# Side-chain changes in a minibinder against an Aha1-like domain protein

The target is the Activator of Hsp90 ATPase homologue 1/2-like C-terminal domain-containing protein.

Target sequence: MLIRRPAGEVFEAFADPAVTSRFWFTKGSGRLERGAKVRWDWEMYGVGTDVLVKAVEPGRRILIDWDTADAPTEVEWLFEARGADTFATVENRGFEDSPAGVAKALDSTGGFNLVMAAAKFWLEHGIDPRIIEDAHAAHRLPEWMGRA

Starting minibinder: SSVMKKYKEKVLSILKEPVKYLENFMERYPDRPELIKLFYETVVERQKKLLVELLEETLKKMLEKEKKKNPKTYEEMKKEAKEIIKEAKKEVS

A model of the two together, with the target as the first chain:
């Protein structure tokens, strides 16, 4: 997804919970740094996830284990500079090759696309599109929003 | 078939929901047509394309594993997977 902000800023939107909490989770326990164990909470829904930060390349890459307490999956953000803009991608890996695993992979991919869109609206326009709120009201999405 | 039926219902639900999100966005920001268009492109249009592509890829991988594990079930699952992909593509067209 193209985000019309510098790569360092888009990277910081995911590395610094002071920024991420404007469009995704409501509380993060700390900055994403290599080896850090952090907690993300969606306080209004009583759900959260534990995160292990596996790699950080400033302005370029974040690699984490998602939901480390319960069958973790791997999430990777890549931030590629495109002039003054950023081509940002996210991938969640580690789902089983089964009907249940396919359903989880689809739910995760859909959910992380909503997260990237929310980040784009926040960074480019200073607007919360309230996509996360709407998605939760429709159903619970633990692969990208956490568990009770 | 109940597993594949539940899976199909999930896929179609995920594909349909972004239209509701767009409707909610339009109600909140009715005077921002540039942002409504951006929301359609990034949330509705992009979501549909991503999920259809991923659906085809992940069903292929699942079917290859099932073919090795249980050839008889593979043929039934392959038929059901083709139906799901067809319905998903119809939903996004």
């Amino acid at each position: 997804m193209l985000i019309r902000r510098p790569a360092g800023e888009v990277f910081e939107a995911f590395a610094d919970p002071a920024v991420t909490s404007r469009f995704w989770f409501t509380k993060g326990s700390g900055r994403l740094e290599r080896g850090a164990k952090v907690r993300w909470d969606w306080e209004m829904y009583g759900v959260g996830t534990d995160v292990l930060v596996k790699a950080v390349e400033p302005g370029r890459r974040i690699l984490i284990d998602w939901d480390t307490a319960d069958a973790p999956t791997e999430v990777e953000w890549l931030f590629e500079a495109r002039g003054a803009d950023t081509f940002a991608t996210v991938e969640n890996r580690g789902f089983e090759d089964s009907p249940a695993g396919v359903a989880k992979a689809l739910d995760s991919t859909g959910g992380f696309n909503l997260v990237m869109a929310a980040a784009k609206f926040w960074l480019e326009h200073g607007i919360d599109p309230r996509i996360i709120e709407d998605a939760h009201a429709a159903h619970r999405l633990p692969e990208w929003m956490g568990r009770a | 078939s109940s597993v594949m039926k539940k899976y199909k219902e999930k896929v179609l639900s995920i594909l349909k929901e972004p239209v509701k999100y767009l409707e909610n966005f339009m109600e909140r920001y009715p005077d921002r047509p540039e942002l409504i268009k951006l929301f359609y492109e990034t949330v509705v249009e992009r979501q549909k394309k991503l999920l259809v592509e991923l659906l085809e890829e992940t069903l292929k991988k699942m079917l290859e594993k099932e073919k090795k594990k249980n050839p008889k079930t593979y043929e039934e699952m392959k038929k059901e997977a083709k139906e799901i992909i067809k319905e998903a593509k119809k939903e996004v067209s």

All structures, and all judgements of whether a change strengthens, weakens or preserves binding, are computed rather than measured.

## Leu51Phe

The first step changes Leu51, in the binder's second helix, which rests against the target's Leu106, Thr109 and Gly110. Predicted binding goes down, and the starting design remains the template. Phenylalanine loses Thr109, and the binder's Gln47 loses a hydrogen bond to the target's Asn113. A rigid ring probably fits this helical surface less well than leucine.

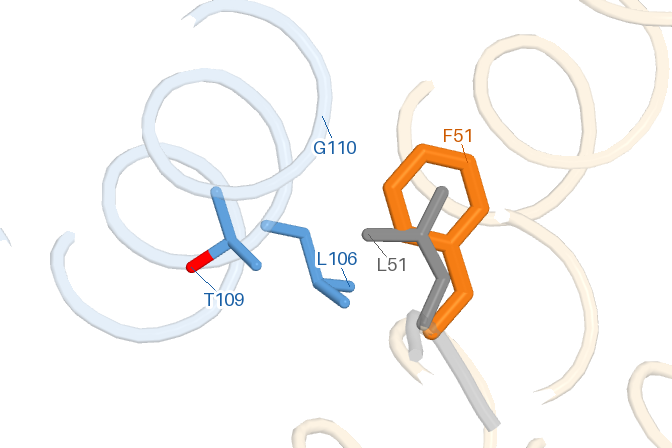
Leu51Phe beside the target's Leu106, Thr109 and Gly110, with the old side chain gray, the new one orange and target residues blue. The close-ups each come from a single predicted structure, whose polar contacts are dashed; only those that persist from model to model count as bonds in the text.

## Glu17Gln/Gln47Asn

Glu17, in the first helix, hydrogen-bonds to the target's His139, while Gln47 bonds to Asn113 and the Gly110 backbone. With both changes, the binder is predicted to outbind the template, and replaces it. Gln17 only grazes the target's Ala138, and Asn47 keeps just the Gly110 bond. The binder's Tyr21 and Val43 now reach the target's Ile131, so better nonpolar packing may contribute, although neither change can be credited alone.

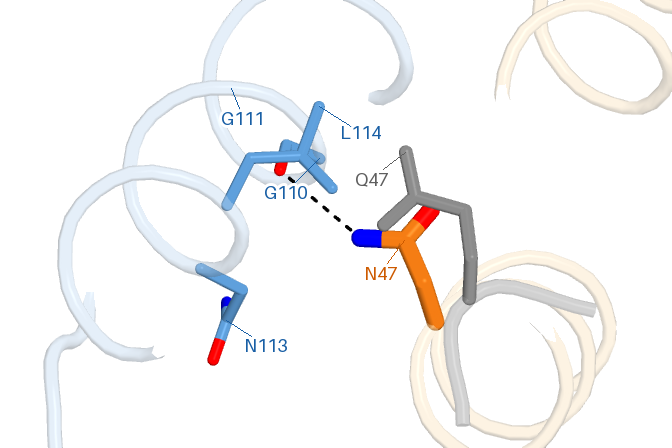
Gln47Asn with the target's Gly110, Gly111, Asn113 and Leu114.

## Gln17Asp/Lys65Phe

Gln17 has only its glancing contact, and Lys65, in the second helix, lies against the target's Asp97. Modelled affinity worsens, so the template stands. Asp17 finds no stable partner. Phe65 covers the target's Asp97, Ser98, Pro99 and Val102, but the binder's Met4 and Tyr7 lose Pro99, suggesting that the ring displaces existing packing.

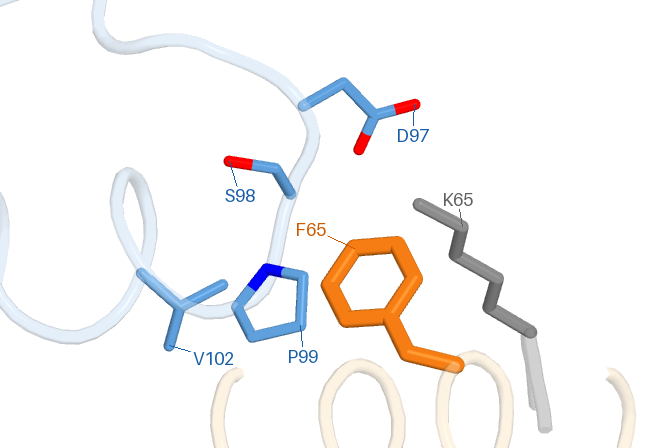
Lys65Phe near the target's Asp97, Ser98, Pro99 and Val102, with the old binder superimposed on the new pose.

## Lys10Asp/Lys61Glu

Lys10, in the first helix, contacts the target's Ala103, and Lys61, in the second, brushes Asp97. The prediction for this pair is a severe impairment, and it is dropped. Asp10 makes no lasting contact, while Glu61 sets a negative charge beside Asp97. With the target's Asp107 also near position 10, repulsion could operate at either site.

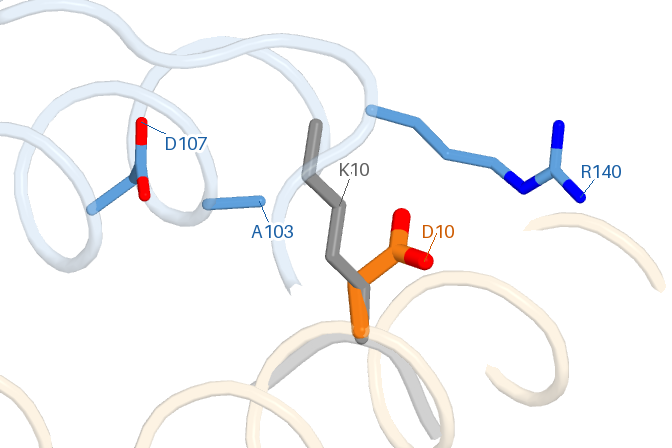
Lys10Asp with the target's Ala103, Asp107 and Arg140.

## Phe39Arg/Leu54Phe

In the second helix, Phe39 sits against the target's Phe121, Pro129 and Ile131, and Leu54 against Leu106 and Thr109. Following these changes, the target is expected to be bound far less well than by the template, which is retained. The complex cannot be modelled reliably, so the new contacts are unknown. Charge in a nonpolar patch and excess bulk at position 54 are both plausible causes.

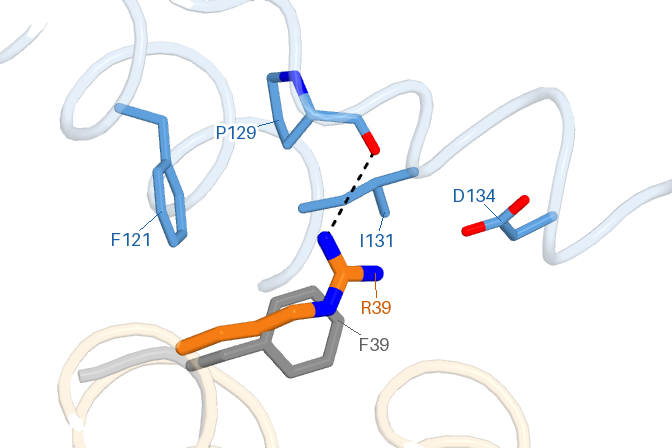
Phe39Arg with the target's Phe121, Pro129, Ile131 and Asp134.

## Val11Ala

Val11, in the first helix, touches the target's Ala103 and Leu106. The calculation indicates that alanine diminishes binding, so valine stays. Ala11 loses Ala103 and scarcely reaches Leu106, and the two missing methyl groups probably leave a gap in the hydrophobic packing.

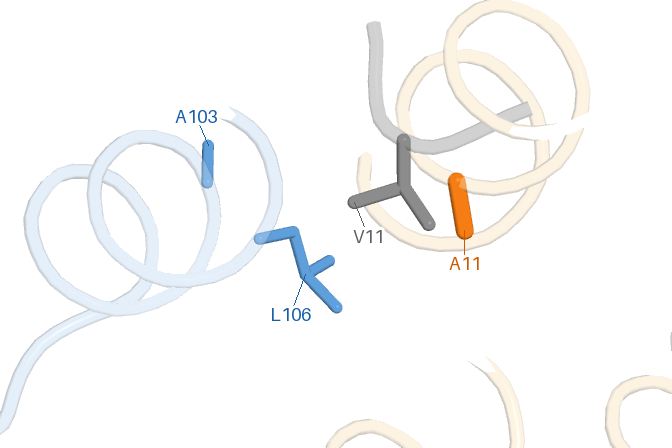
Val11Ala beside the target's Ala103 and Leu106.

## Leu35Tyr

Leu35, early in the second helix, meets the target's Phe121 and His125. Predicted binding falls with tyrosine, and the template is unchanged. Tyr35 keeps both partners and adds Ile127, but the binder's Tyr21 and Val43 lose the target's Ile131. The larger side chain may gain its contact by shifting its neighbours.

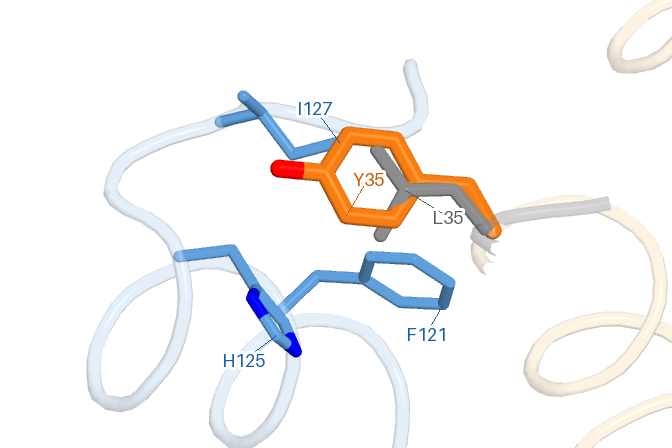
Leu35Tyr with the target's Phe121, His125 and Ile127.

## Phe39Ile/Met62Val

This step alters Phe39, on its nonpolar patch, and Met62, which extends from the second helix across the target's Asp97, Ser98, Pro99 and Val102. The modelled binder greatly underperforms the template and is set aside. Ile39 loses Pro129, and Val62 loses Val102. Both pairs that remove Phe39 fare very poorly, which suggests that its ring matters, though neither isolates it.

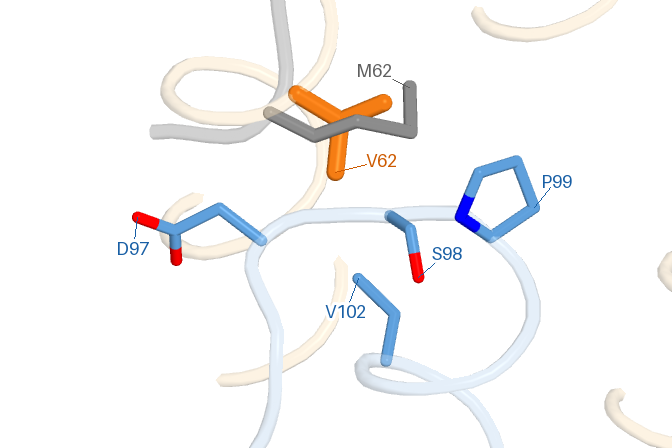
Met62Val against the target's Asp97, Ser98, Pro99 and Val102.

## Arg28Trp

Arg28, late in the first helix, forms a salt bridge with the target's Asp134 while lying against the similarly charged Arg130. Computed affinity worsens, and arginine is kept. Tryptophan touches both residues but cannot form the salt bridge, which appears to be worth more than relief from the repulsion.

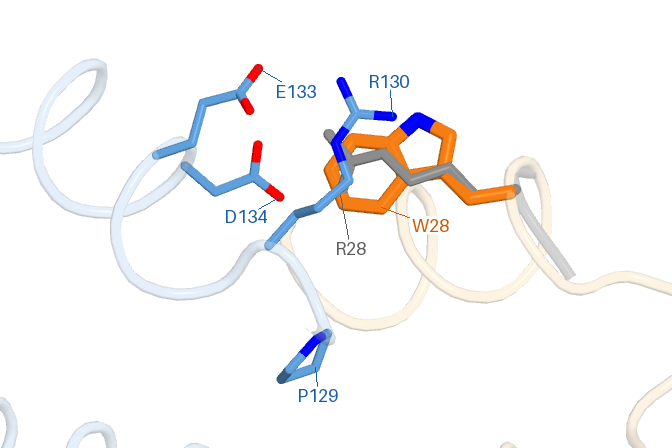
Arg28Trp with the target's Pro129, Arg130, Glu133 and Asp134.

## Tyr7Phe

Tyr7, in the first helix, lies on the target's Pro99, Ala100 and Ala103. The prediction is an improvement, and this design becomes the template. Phe7 keeps Pro99 and Ala103 and exchanges Ala100 for Val102. Without a hydroxyl group, the ring probably settles more easily into this nonpolar patch.

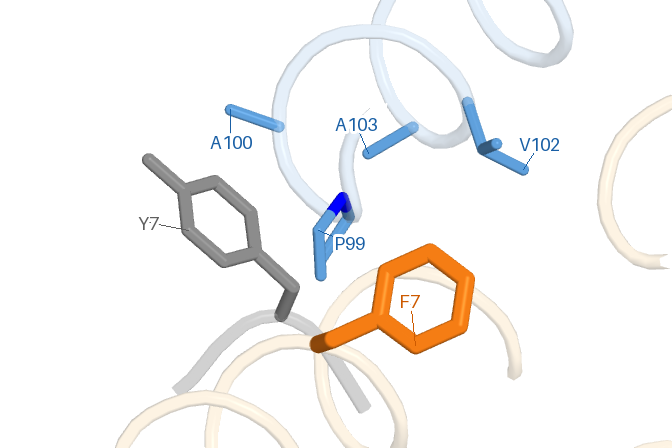
Tyr7Phe with the target's Pro99, Ala100, Val102 and Ala103.

## Met62Gln

In the new template, Met62 contacts the target's Asp97, Ser98 and Pro99. After the change, the target is expected to be bound less well, so methionine remains. Gln62 touches only Ser98, and the binder's Leu59 loses the target's Val102. An amide may be too polar to maintain the packing here.

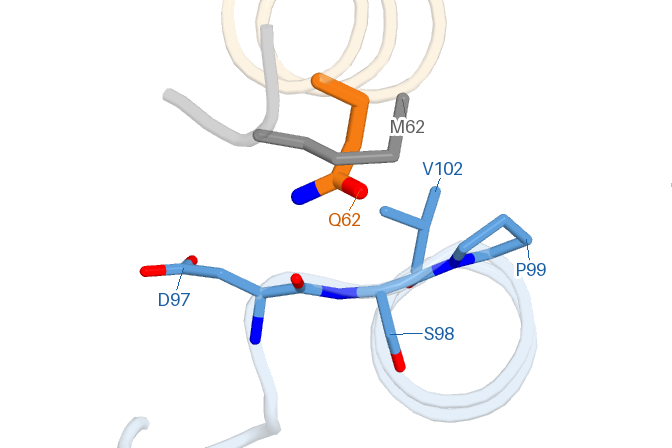
Met62Gln near the target's Asp97, Ser98, Pro99 and Val102.

## Leu38Asp/Arg46Leu

In the second helix, Leu38 rests on the target's Lys120 and Phe121, while Arg46 touches Met1 and hydrogen-bonds to Asn113. Binding is estimated to be essentially unchanged, and the template is kept. Asp38 gains a salt bridge to the target's Arg4 and a hydrogen bond to His125, but approaches the negative Glu124. Leu46 retains only Met1. These gains and losses may cancel.

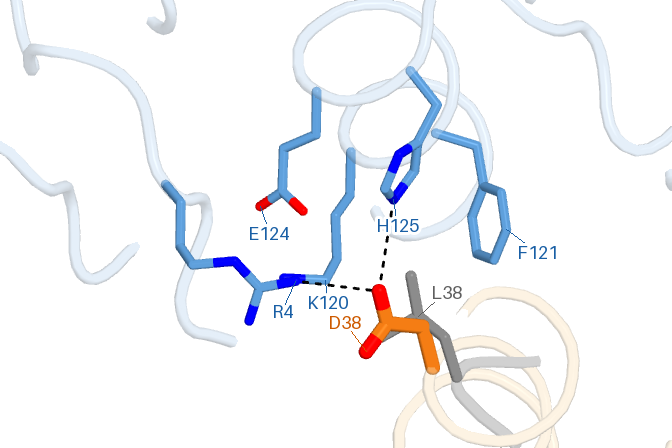
Leu38Asp with the target's Arg4, Lys120, Phe121, Glu124 and His125.

## Phe7Trp/Arg28Leu

Phe7 covers the target's Pro99, Val102 and Ala103, and Arg28 pairs with Asp134. Predicted binding drops sharply, and neither change is adopted. Trp7 hydrogen-bonds to the Pro99 backbone but loses Ala103, and the binder's Val3 comes away from Pro99. Leu28 touches only the target's Arg130. Crowding and the missing salt bridge could both contribute.

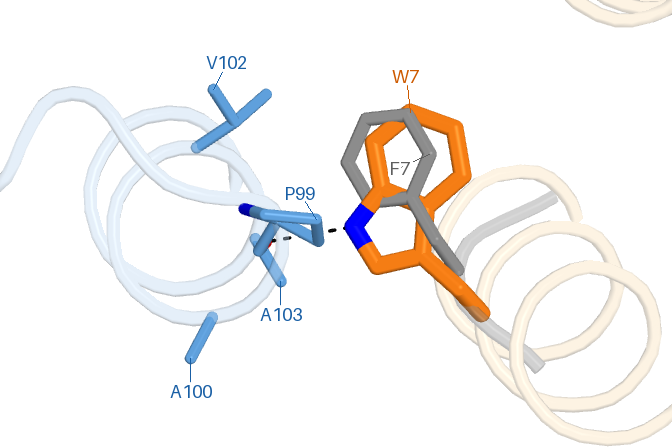
Phe7Trp with the target's Pro99, Ala100, Val102 and Ala103.

## Met62Pro

This step returns to Met62, over the target's Asp97, Ser98 and Pro99. With proline in place, the modelled binder roughly matches the template, which is retained. Pro62 loses Pro99, but Met77 in the binder's third helix picks up that contact, perhaps compensating. The contacts do not explain why a residue that usually disrupts helices is tolerated.

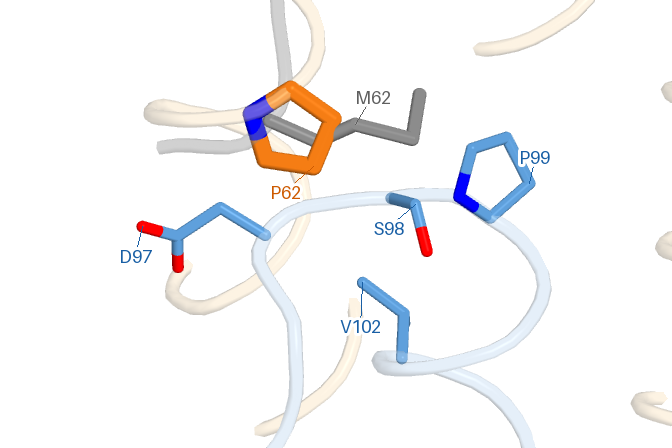
Met62Pro near the target's Asp97, Ser98, Pro99 and Val102.

## Arg28Leu

Here Arg28, partner of the target's Asp134 and Arg130, is changed alone. Predicted affinity worsens, leaving the template in place. Leucine keeps only Arg130 and, like tryptophan, forfeits the salt bridge, the likely shared cause. The decline is smaller than with Phe7Trp/Arg28Leu, implying that Trp7 carries a cost of its own in that pair.

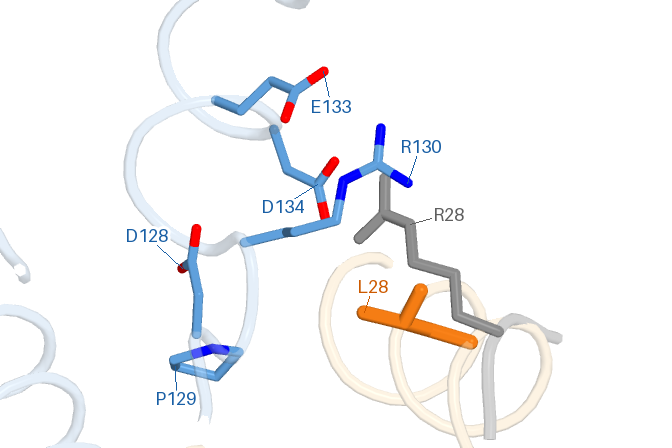
Arg28Leu with the target's Asp128, Pro129, Arg130, Glu133 and Asp134.

## Phe25Ala

Phe25, in the first helix, nestles against the target's Phe121, Ile127 and Pro129. Alanine is predicted to impair binding and is not adopted. Ala25 has no persistent target contact, and the binder's Phe39 also loses Pro129, suggesting that the two rings support each other on this patch.

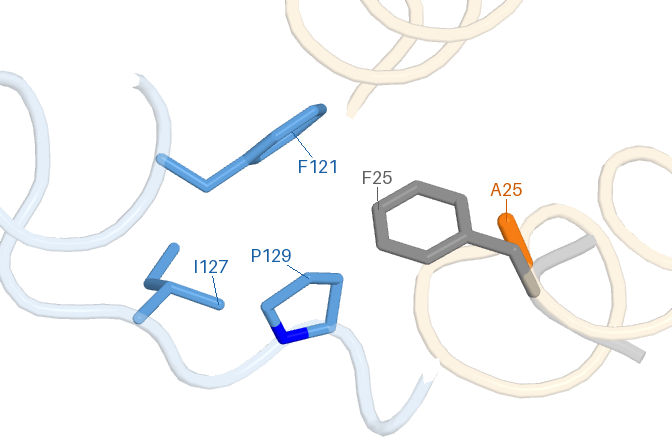
Phe25Ala with the target's Phe121, Ile127 and Pro129.

## The resulting design and what the target favors

The best design carries Tyr7Phe/Glu17Gln/Gln47Asn. It has a confidently modelled interface and is predicted to bind far better than the starting design.

Final sequence: SSVMKKFKEKVLSILKQPVKYLENFMERYPDRPELIKLFYETVVERNKKLLVELLEETLKKMLEKEKKKNPKTYEEMKKEAKEIIKEAKKEVS

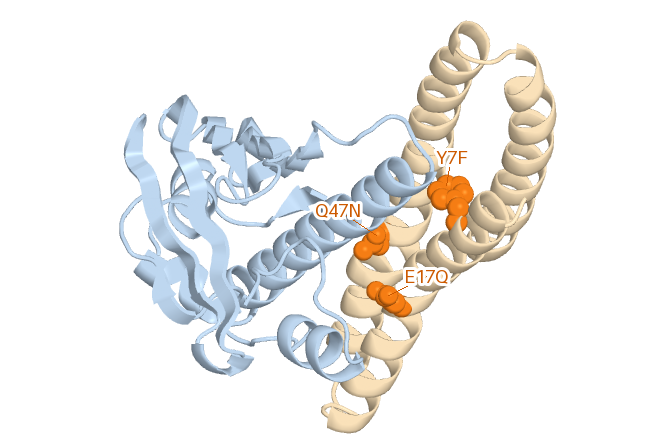
The final complex, with the target pale blue, the binder pale orange and the side chains that differ from the start as orange spheres.

The predictions favor well-fitted nonpolar side chains on two target surfaces. Along the helix from Pro99 to Gly110, these are the binder's Phe7, Val11 and Leu51. On the patch formed by the target's Phe121, Ile127, Pro129 and Ile131, they are Phe25 and probably Phe39, with Leu35 at the edge.

Among polar residues, the predictions favor the binder's Arg28, which pairs with the target's Asp134, and the combination of Gln17 with Asn47, whose amide bonds to the target's Gly110 backbone. Binder position 62 accepts methionine or proline better than glutamine, and positions 38 and 46 tolerate a joint change.

The predictions argue against shrinking the binder's Val11 or Phe25, adding bulk at positions 7, 35 or 51, removing the charge at 28, and making positions 10 and 61 acidic together.